Q: What surface of the target does this antibody Fv cover?

A: A helix, neighbouring strands and a loop of Brochothrix acylphosphatase. All structures and binding effects here are computed, not measured.

Q: The target is: MDNLTTCEIQAYGTVQGVGFRYGTLFIARSLGLSGWVKNMPDYSVLIHVKGNKHDIITFIDKLKKGPTPSARVTKLETTWDIEPPIQTDFTIIY

The starting Fv, numbered sequentially along each chain, is: VH: QVQLVQSGAEVKKPGASVKVSCKASGYNVDYDLFHWVRQAPGQGLEWMGRILFKIDDTKYAPRLQDRVTMTRDTSTSTVYMELSSLRSEDTAVYYCARQEIGKPIDYWGQGTTVTVSS VL: DVVMTQSPLSLPVTLGQPASISCKSSQSLVYYDGDNPLHWFQQRPGQSPRRLIYKVSNRSSGVPDRFSGSGSGTDFTLKISRVEAEDVGVYYCMQGIRGPFTFGQGTRLEIK

Folding the sequences together gives this model.
Amino acid sequence: MDNLTTCEIQAYGTVQGVGFRYGTLFIARSLGLSGWVKNMPDYSVLIHVKGNKHDIITFIDKLKKGPTPSARVTKLETTWDIEPPIQTDFTIIY
Amino acid sequence: QVQLVQSGAEVKKPGASVKVSCKASGYNVDYDLFHWVRQAPGQGLEWMGRILFKIDDTKYAPRLQDRVTMTRDTSTSTVYMELSSLRSEDTAVYYCARQEIGKPIDYWGQGTTVTVSS
Amino acid sequence: DVVMTQSPLSLPVTLGQPASISCKSSQSLVYYDGDNPLHWFQQRPGQSPRRLIYKVSNRSSGVPDRFSGSGSGTDFTLKISRVEAEDVGVYYCMQGIRGPFTFGQGTRLEIK
Repeated sequence: MDNLTTCEIQAYGTVQGVGFRYGTLFIARSLGLSGWVKNMPDYSVLIHVKGNKHDIITFIDKLKKGPTPSARVTKLETTWDIEPPIQTDFTIIY
Repeated sequence: QVQLVQSGAEVKKPGASVKVSCKASGYNVDYDLFHWVRQAPGQGLEWMGRILFKIDDTKYAPRLQDRVTMTRDTSTSTVYMELSSLRSEDTAVYYCARQEIGKPIDYWGQGTTVTVSS
Repeated sequence: DVVMTQSPLSLPVTLGQPASISCKSSQSLVYYDGDNPLHWFQQRPGQSPRRLIYKVSNRSSGVPDRFSGSGSGTDFTLKISRVEAEDVGVYYCMQGIRGPFTFGQGTRLEIK
């Protein structure tokens, strides 16, 4: 069974200026996921992630609950099976 | 062995709401996307939106996003589609269809006829 | 939005003769791994849609080998090598990766 996949995640809410990207980085690396996270001009956070689909679902669940105490996620949008990020680890990009 | 069983036919008046259910059985639904697709009489298929079961993540067709809500019940492996402010043009057969993440849509429910008339 | 355009919309065919249905997308569907997320569904009269072909050319389980799919990029084709009475119905293409998912208008296949 091939469980490797990719996902674009866009997080809305109180997600900028609250350590969200660093919390995301920590969780992604702990799950062995590769990709990137960045702030968007509309005050959302955009994430591209590659890894095992079960781990990506766990990652999204943790993000939804808030990766830091100050973060408040009101909505997550996912798009699966995207072009893989080029990153081999998980990084913050600008 | 995957089965999607939908709720029965509904007759509604304009302005009302309808909530259609789709119960999945025969497997673990946690990692699936469930799509809703409708078909007006004599017309083609229109994608309405989808929900990712485990994390309650929804995406709706832009044309319908102000009127459609999709939810799920983890205890019964059931997804729901609710369409509000019904109009006569919402008369259609409503289908649920499942998509395993990373694979195309494969299984469809039997359809639920919703008729909107005065 | 990706728009899927089918032709013809009505396809009367003599039993035993070939049939061909075209589906064109408004954007290239070529994916990063070389696959195209273009699928074909059959809806027999009074029934739910059923998947015939996924990812351009892969037949679903139980689909006869007289059905075949081809194409890439923006141009895709479903072929039936010899039409049988049970093939009556409406055929839809669908793009499945770039949301929202969209369907072609459908091609009604009838025996003339």

Consider VH Leu52 to Val. Does it raise, lower or preserve binding?

A: It sharply lowers predicted binding. Leucine rests against target Ile57 and Trp80, while valine yields no reliable pose. The shorter side chain probably cannot reach this hydrophobic patch.

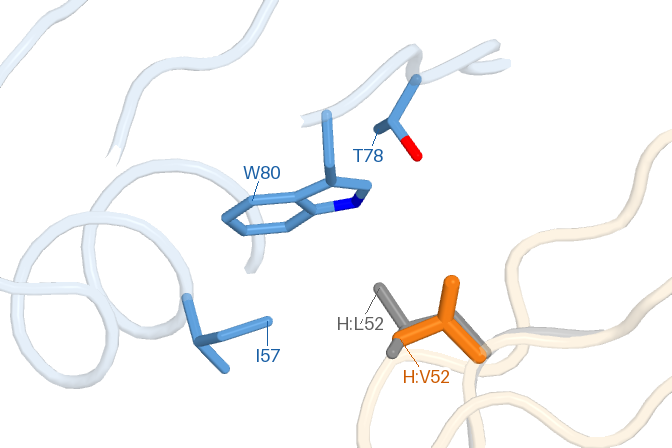
VH Leu52 (gray) to Val (orange), overlaid on the earlier pose beside target Ile57, Thr78 and Trp80 (blue). These views use one predicted model apiece and draw its polar contacts as dashes; the description keeps to bonds found in a majority of the models.

Q: Good or bad for binding: VL Tyr31 to Arg?

A: Good, by prediction, so this candidate becomes the best design so far. Both residues hydrogen-bond to the backbone of target Asp81, but a positive charge may better suit that acidic loop.

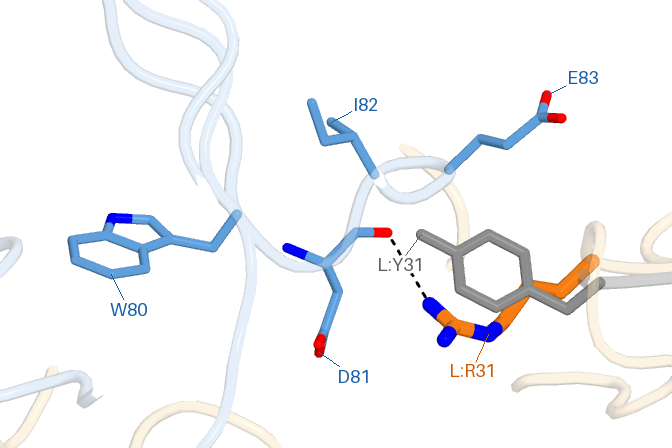
VL Tyr31 to Arg, beside target Trp80 through Glu83.

Q: With that carried forward, what happens to affinity on mutating VH Ile101 to Thr?

A: Predicted affinity falls steeply. Isoleucine nestles against target Lys53, Ile57 and Trp80. Threonine, probably too small and polar here, gives no convincing complex.

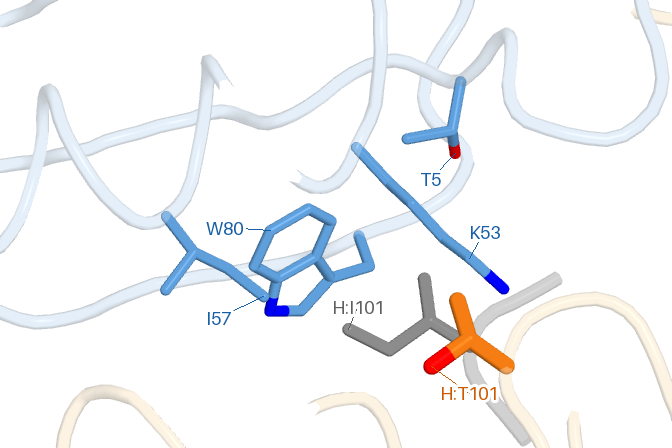
VH Ile101 to Thr, overlaid on the earlier pose near target Lys53, Ile57 and Trp80.

Q: Stronger binder, weaker binder or no change: VH Gly102 to Thr?

A: Much weaker, as modelled. Glycine only grazes target Asp81, yet threonine leaves the pose uncertain. The loop may need glycine's small size or flexibility.

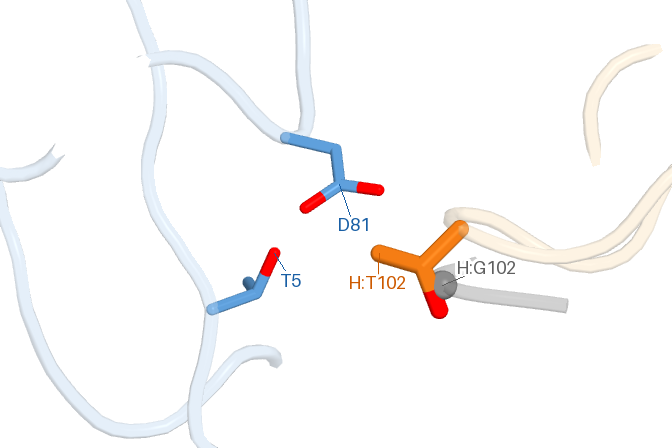
VH Gly102 to Thr, near target Thr5 and Asp81.

Q: Does VH Tyr31 to Gln raise, lower or preserve binding?

A: It greatly lowers predicted binding. The ring lies against target His54 and Ile57. Glutamine gives no dependable pose, perhaps for lack of that broad face.

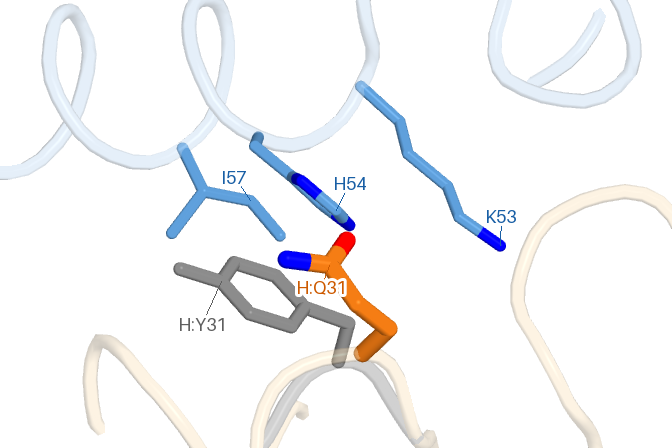
VH Tyr31 to Gln, overlaid on the earlier pose near target His54 and Ile57.

Q: Is VH Tyr31 to Trp good or bad?

A: Bad for predicted binding, though milder than glutamine. Tryptophan still meets target His54 and Ile57, and the VH Asp56 backbone gains a hydrogen bond to target Lys64. These contacts don't explain the decline.

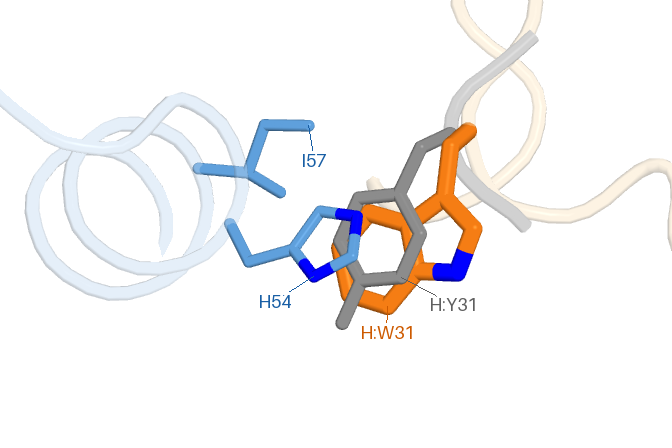
VH Tyr31 to Trp, beside target His54 and Ile57.

Q: What happens to affinity with VH Lys54 to Ile?

A: Computed affinity drops sharply. Lysine leans on target Ile57, whereas this candidate cannot be placed reliably. A branched side chain may fit poorly where a flexible one lies.

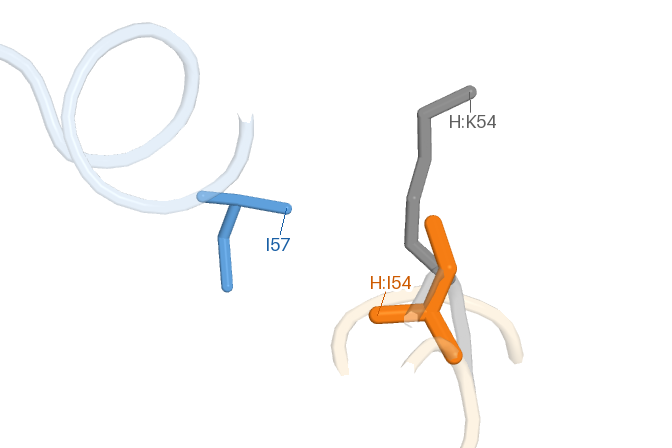
VH Lys54 to Ile, beside target Ile57.

Q: Sort VH Lys59 to His: stronger, weaker or unchanged?

A: Weaker, by prediction. Lysine hydrogen-bonds to target Thr79 and the backbone of Thr78. Histidine makes no lasting contact, probably because it is shorter.

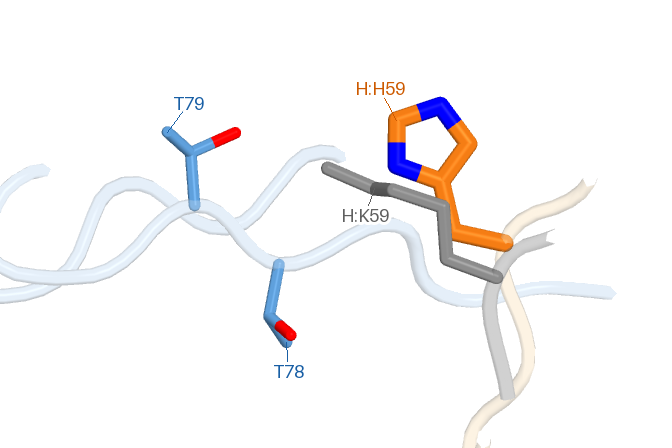
VH Lys59 to His, near target Thr78 and Thr79.

Q: Consider VH Ile101 to Glu. Does binding rise, fall or hold?

A: It is predicted to fall a long way. Packing against target Lys53, Ile57 and Trp80 gives way to an uncertain pose. As with threonine, polarity seems unwelcome here.

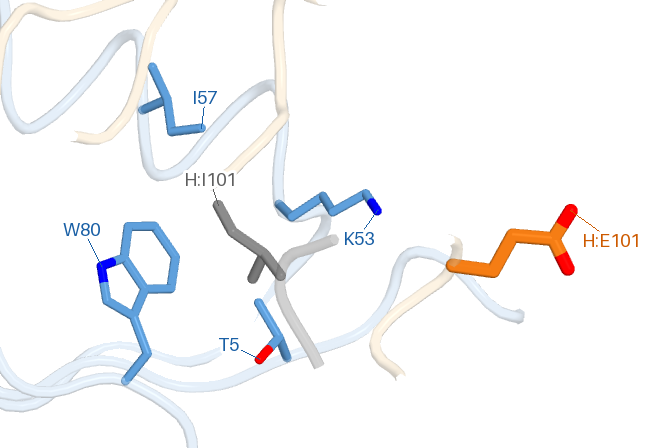
VH Ile101 to Glu, overlaid on the earlier pose near target Lys53, Ile57 and Trp80.

Q: Good or bad: VH Lys59 to Leu?

A: Very bad for predicted binding, with no trustworthy pose. Leucine's side chain cannot hydrogen-bond to target Thr78 or Thr79. Taken with histidine, this suggests both reach and a polar tip matter.

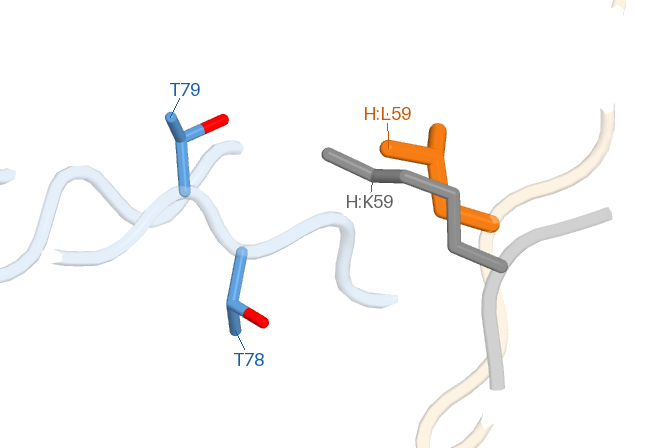
VH Lys59 to Leu, near target Thr78 and Thr79.

Q: How does affinity respond to VH Gly102 to Tyr?

A: Modelled affinity plunges. Glycine brushes target Asp81, while tyrosine, like threonine, yields no convincing complex. Crowding or loop strain could account for both.

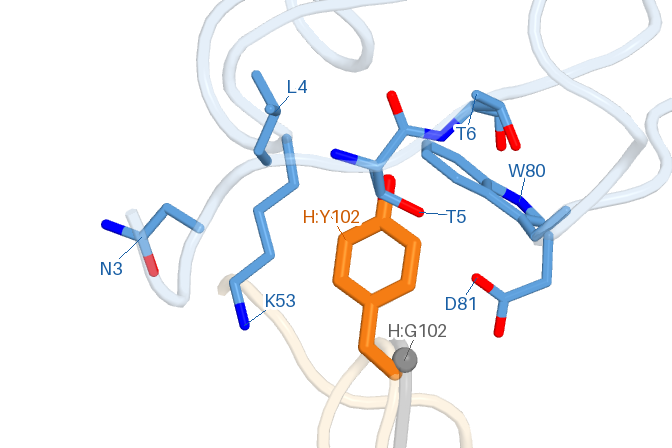
VH Gly102 to Tyr, overlaid on the earlier pose near target Thr5, Trp80 and Asp81.

Q: Stronger, weaker or unchanged: VH Pro104 to Ser?

A: Far weaker, by prediction. Neither residue consistently touches the target, so contacts offer no explanation. Proline may brace the loop carrying VH Ile101.

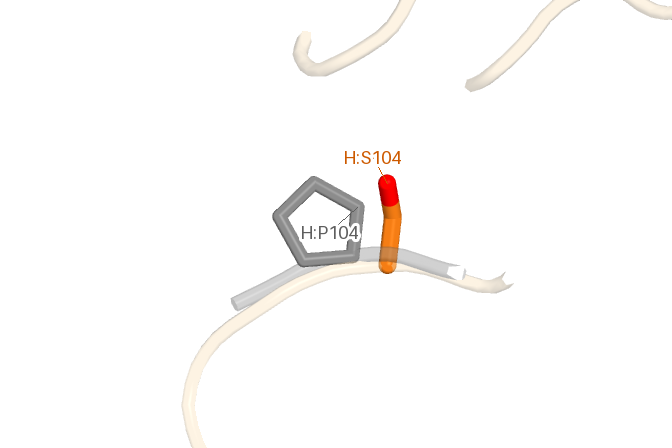
VH Pro104 to Ser, with no target residue nearby.

Q: Consider VH Asp57 to Glu. Does it raise, lower or preserve binding?

A: It raises predicted binding and is kept. Like aspartate, glutamate touches and hydrogen-bonds to target Thr78, but it also bonds to that residue's backbone and meets target Glu77, plausibly through extra reach. Elsewhere, VL Arg98 gains contact with target Thr79, while VH Arg50 loses a hydrogen bond to target Thr78 and VH Ile55 loses contact with target Asp61.

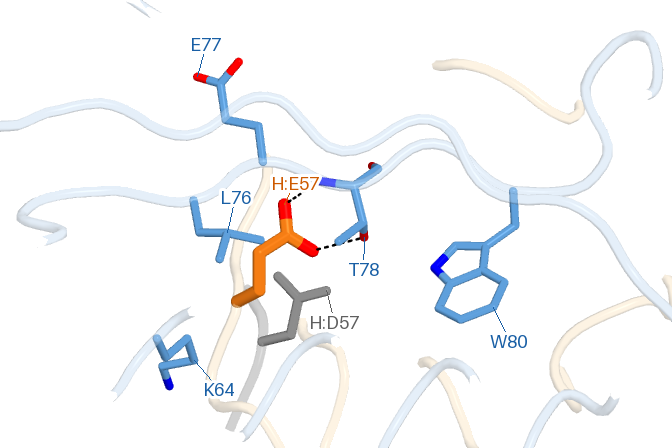
VH Asp57 to Glu, beside target Glu77 and Thr78.

Q: Good or bad on top of that: VL Gly99 to Glu?

A: Good for predicted binding, and also kept. Neither residue holds a target contact, so the effect may be indirect. The VH Ile101 backbone gains a hydrogen bond to target Lys53, and VL Tyr32 now touches target Asp81. However, VL Arg31 and VL Tyr32 lose bonds to the target backbone at Asp81 and Ile82 respectively, and VL Arg98 leaves target Thr79.

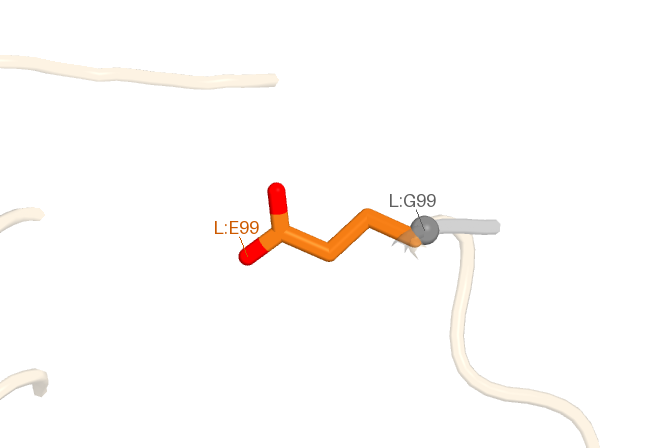
VL Gly99 to Glu, with no target residue nearby.

Q: What happens to affinity on returning VL Arg31 to Tyr?

A: Predicted affinity falls. In the best design so far, arginine forms a salt bridge with target Asp81. Tyrosine still touches that residue and hydrogen-bonds to its backbone, but the missing charge probably matters. VL Tyr32 also gains a bond to target Asp81, while VH Ile101 loses its bond to target Lys53.

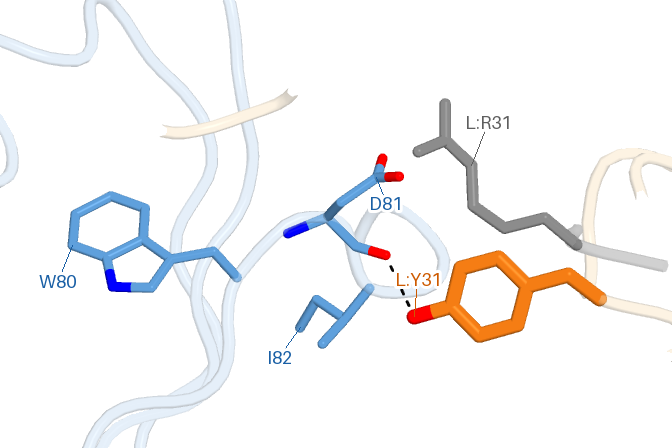
VL Arg31 to Tyr, beside target Trp80, Asp81 and Ile82.

Q: Sort VL Tyr32 to Thr: stronger, weaker or unchanged?

A: Weaker, as computed. Tyrosine spans target Asp81 through Pro84, whereas threonine touches and hydrogen-bonds to Glu83 alone. VL Arg31 gains bonds to the target backbone at Asp81 and Ile82, and VH Ile101 loses its bond to target Lys53. The new bonds apparently cannot replace the ring's coverage.

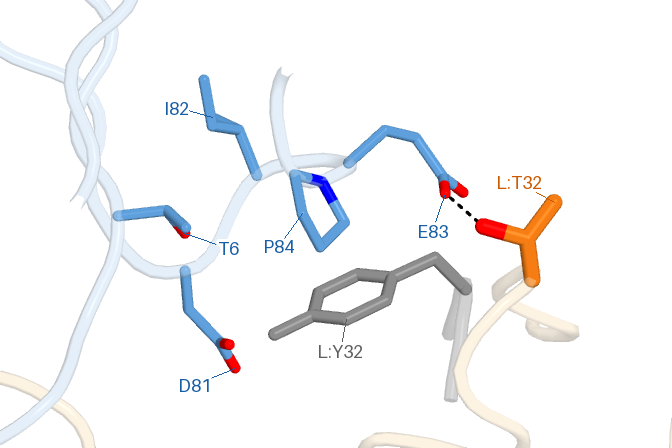
VL Tyr32 to Thr, beside target Asp81 through Pro84.

Q: Which candidate is best overall?

A: The one combining VH Asp57 to Glu, VL Tyr31 to Arg and VL Gly99 to Glu. It has a confidently modelled interface and is predicted to bind far better than the start: VH: QVQLVQSGAEVKKPGASVKVSCKASGYNVDYDLFHWVRQAPGQGLEWMGRILFKIDETKYAPRLQDRVTMTRDTSTSTVYMELSSLRSEDTAVYYCARQEIGKPIDYWGQGTTVTVSS VL: DVVMTQSPLSLPVTLGQPASISCKSSQSLVRYDGDNPLHWFQQRPGQSPRRLIYKVSNRSSGVPDRFSGSGSGTDFTLKISRVEAEDVGVYYCMQGIREPFTFGQGTRLEIK

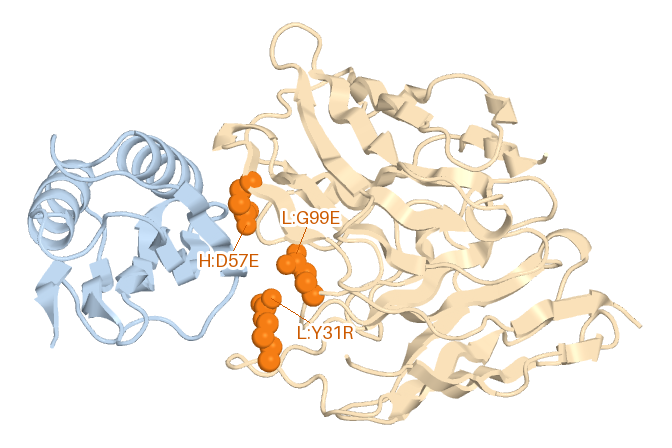
The final complex, with the target pale blue, the binder pale orange and mutated side chains as orange spheres.

Q: What does this target want from a binder?

A: The predictions favor hydrophobic VH Leu52 and VH Ile101 against target Ile57 and Trp80, with the VH Tyr31 ring and flexible VH Lys54 alongside. The target strand around Thr78 suits long polar side chains, VH Glu57 and VH Lys59. The acidic loop suits positive VL Arg31 and aromatic VL Tyr32.

They also favor VH Gly102, VH Pro104 and VL Glu99, despite little or no direct contact. They disfavor mutations that shrink the hydrophobic core or make it polar, replace either tyrosine, shorten the strand's partners or add bulk at VH Gly102.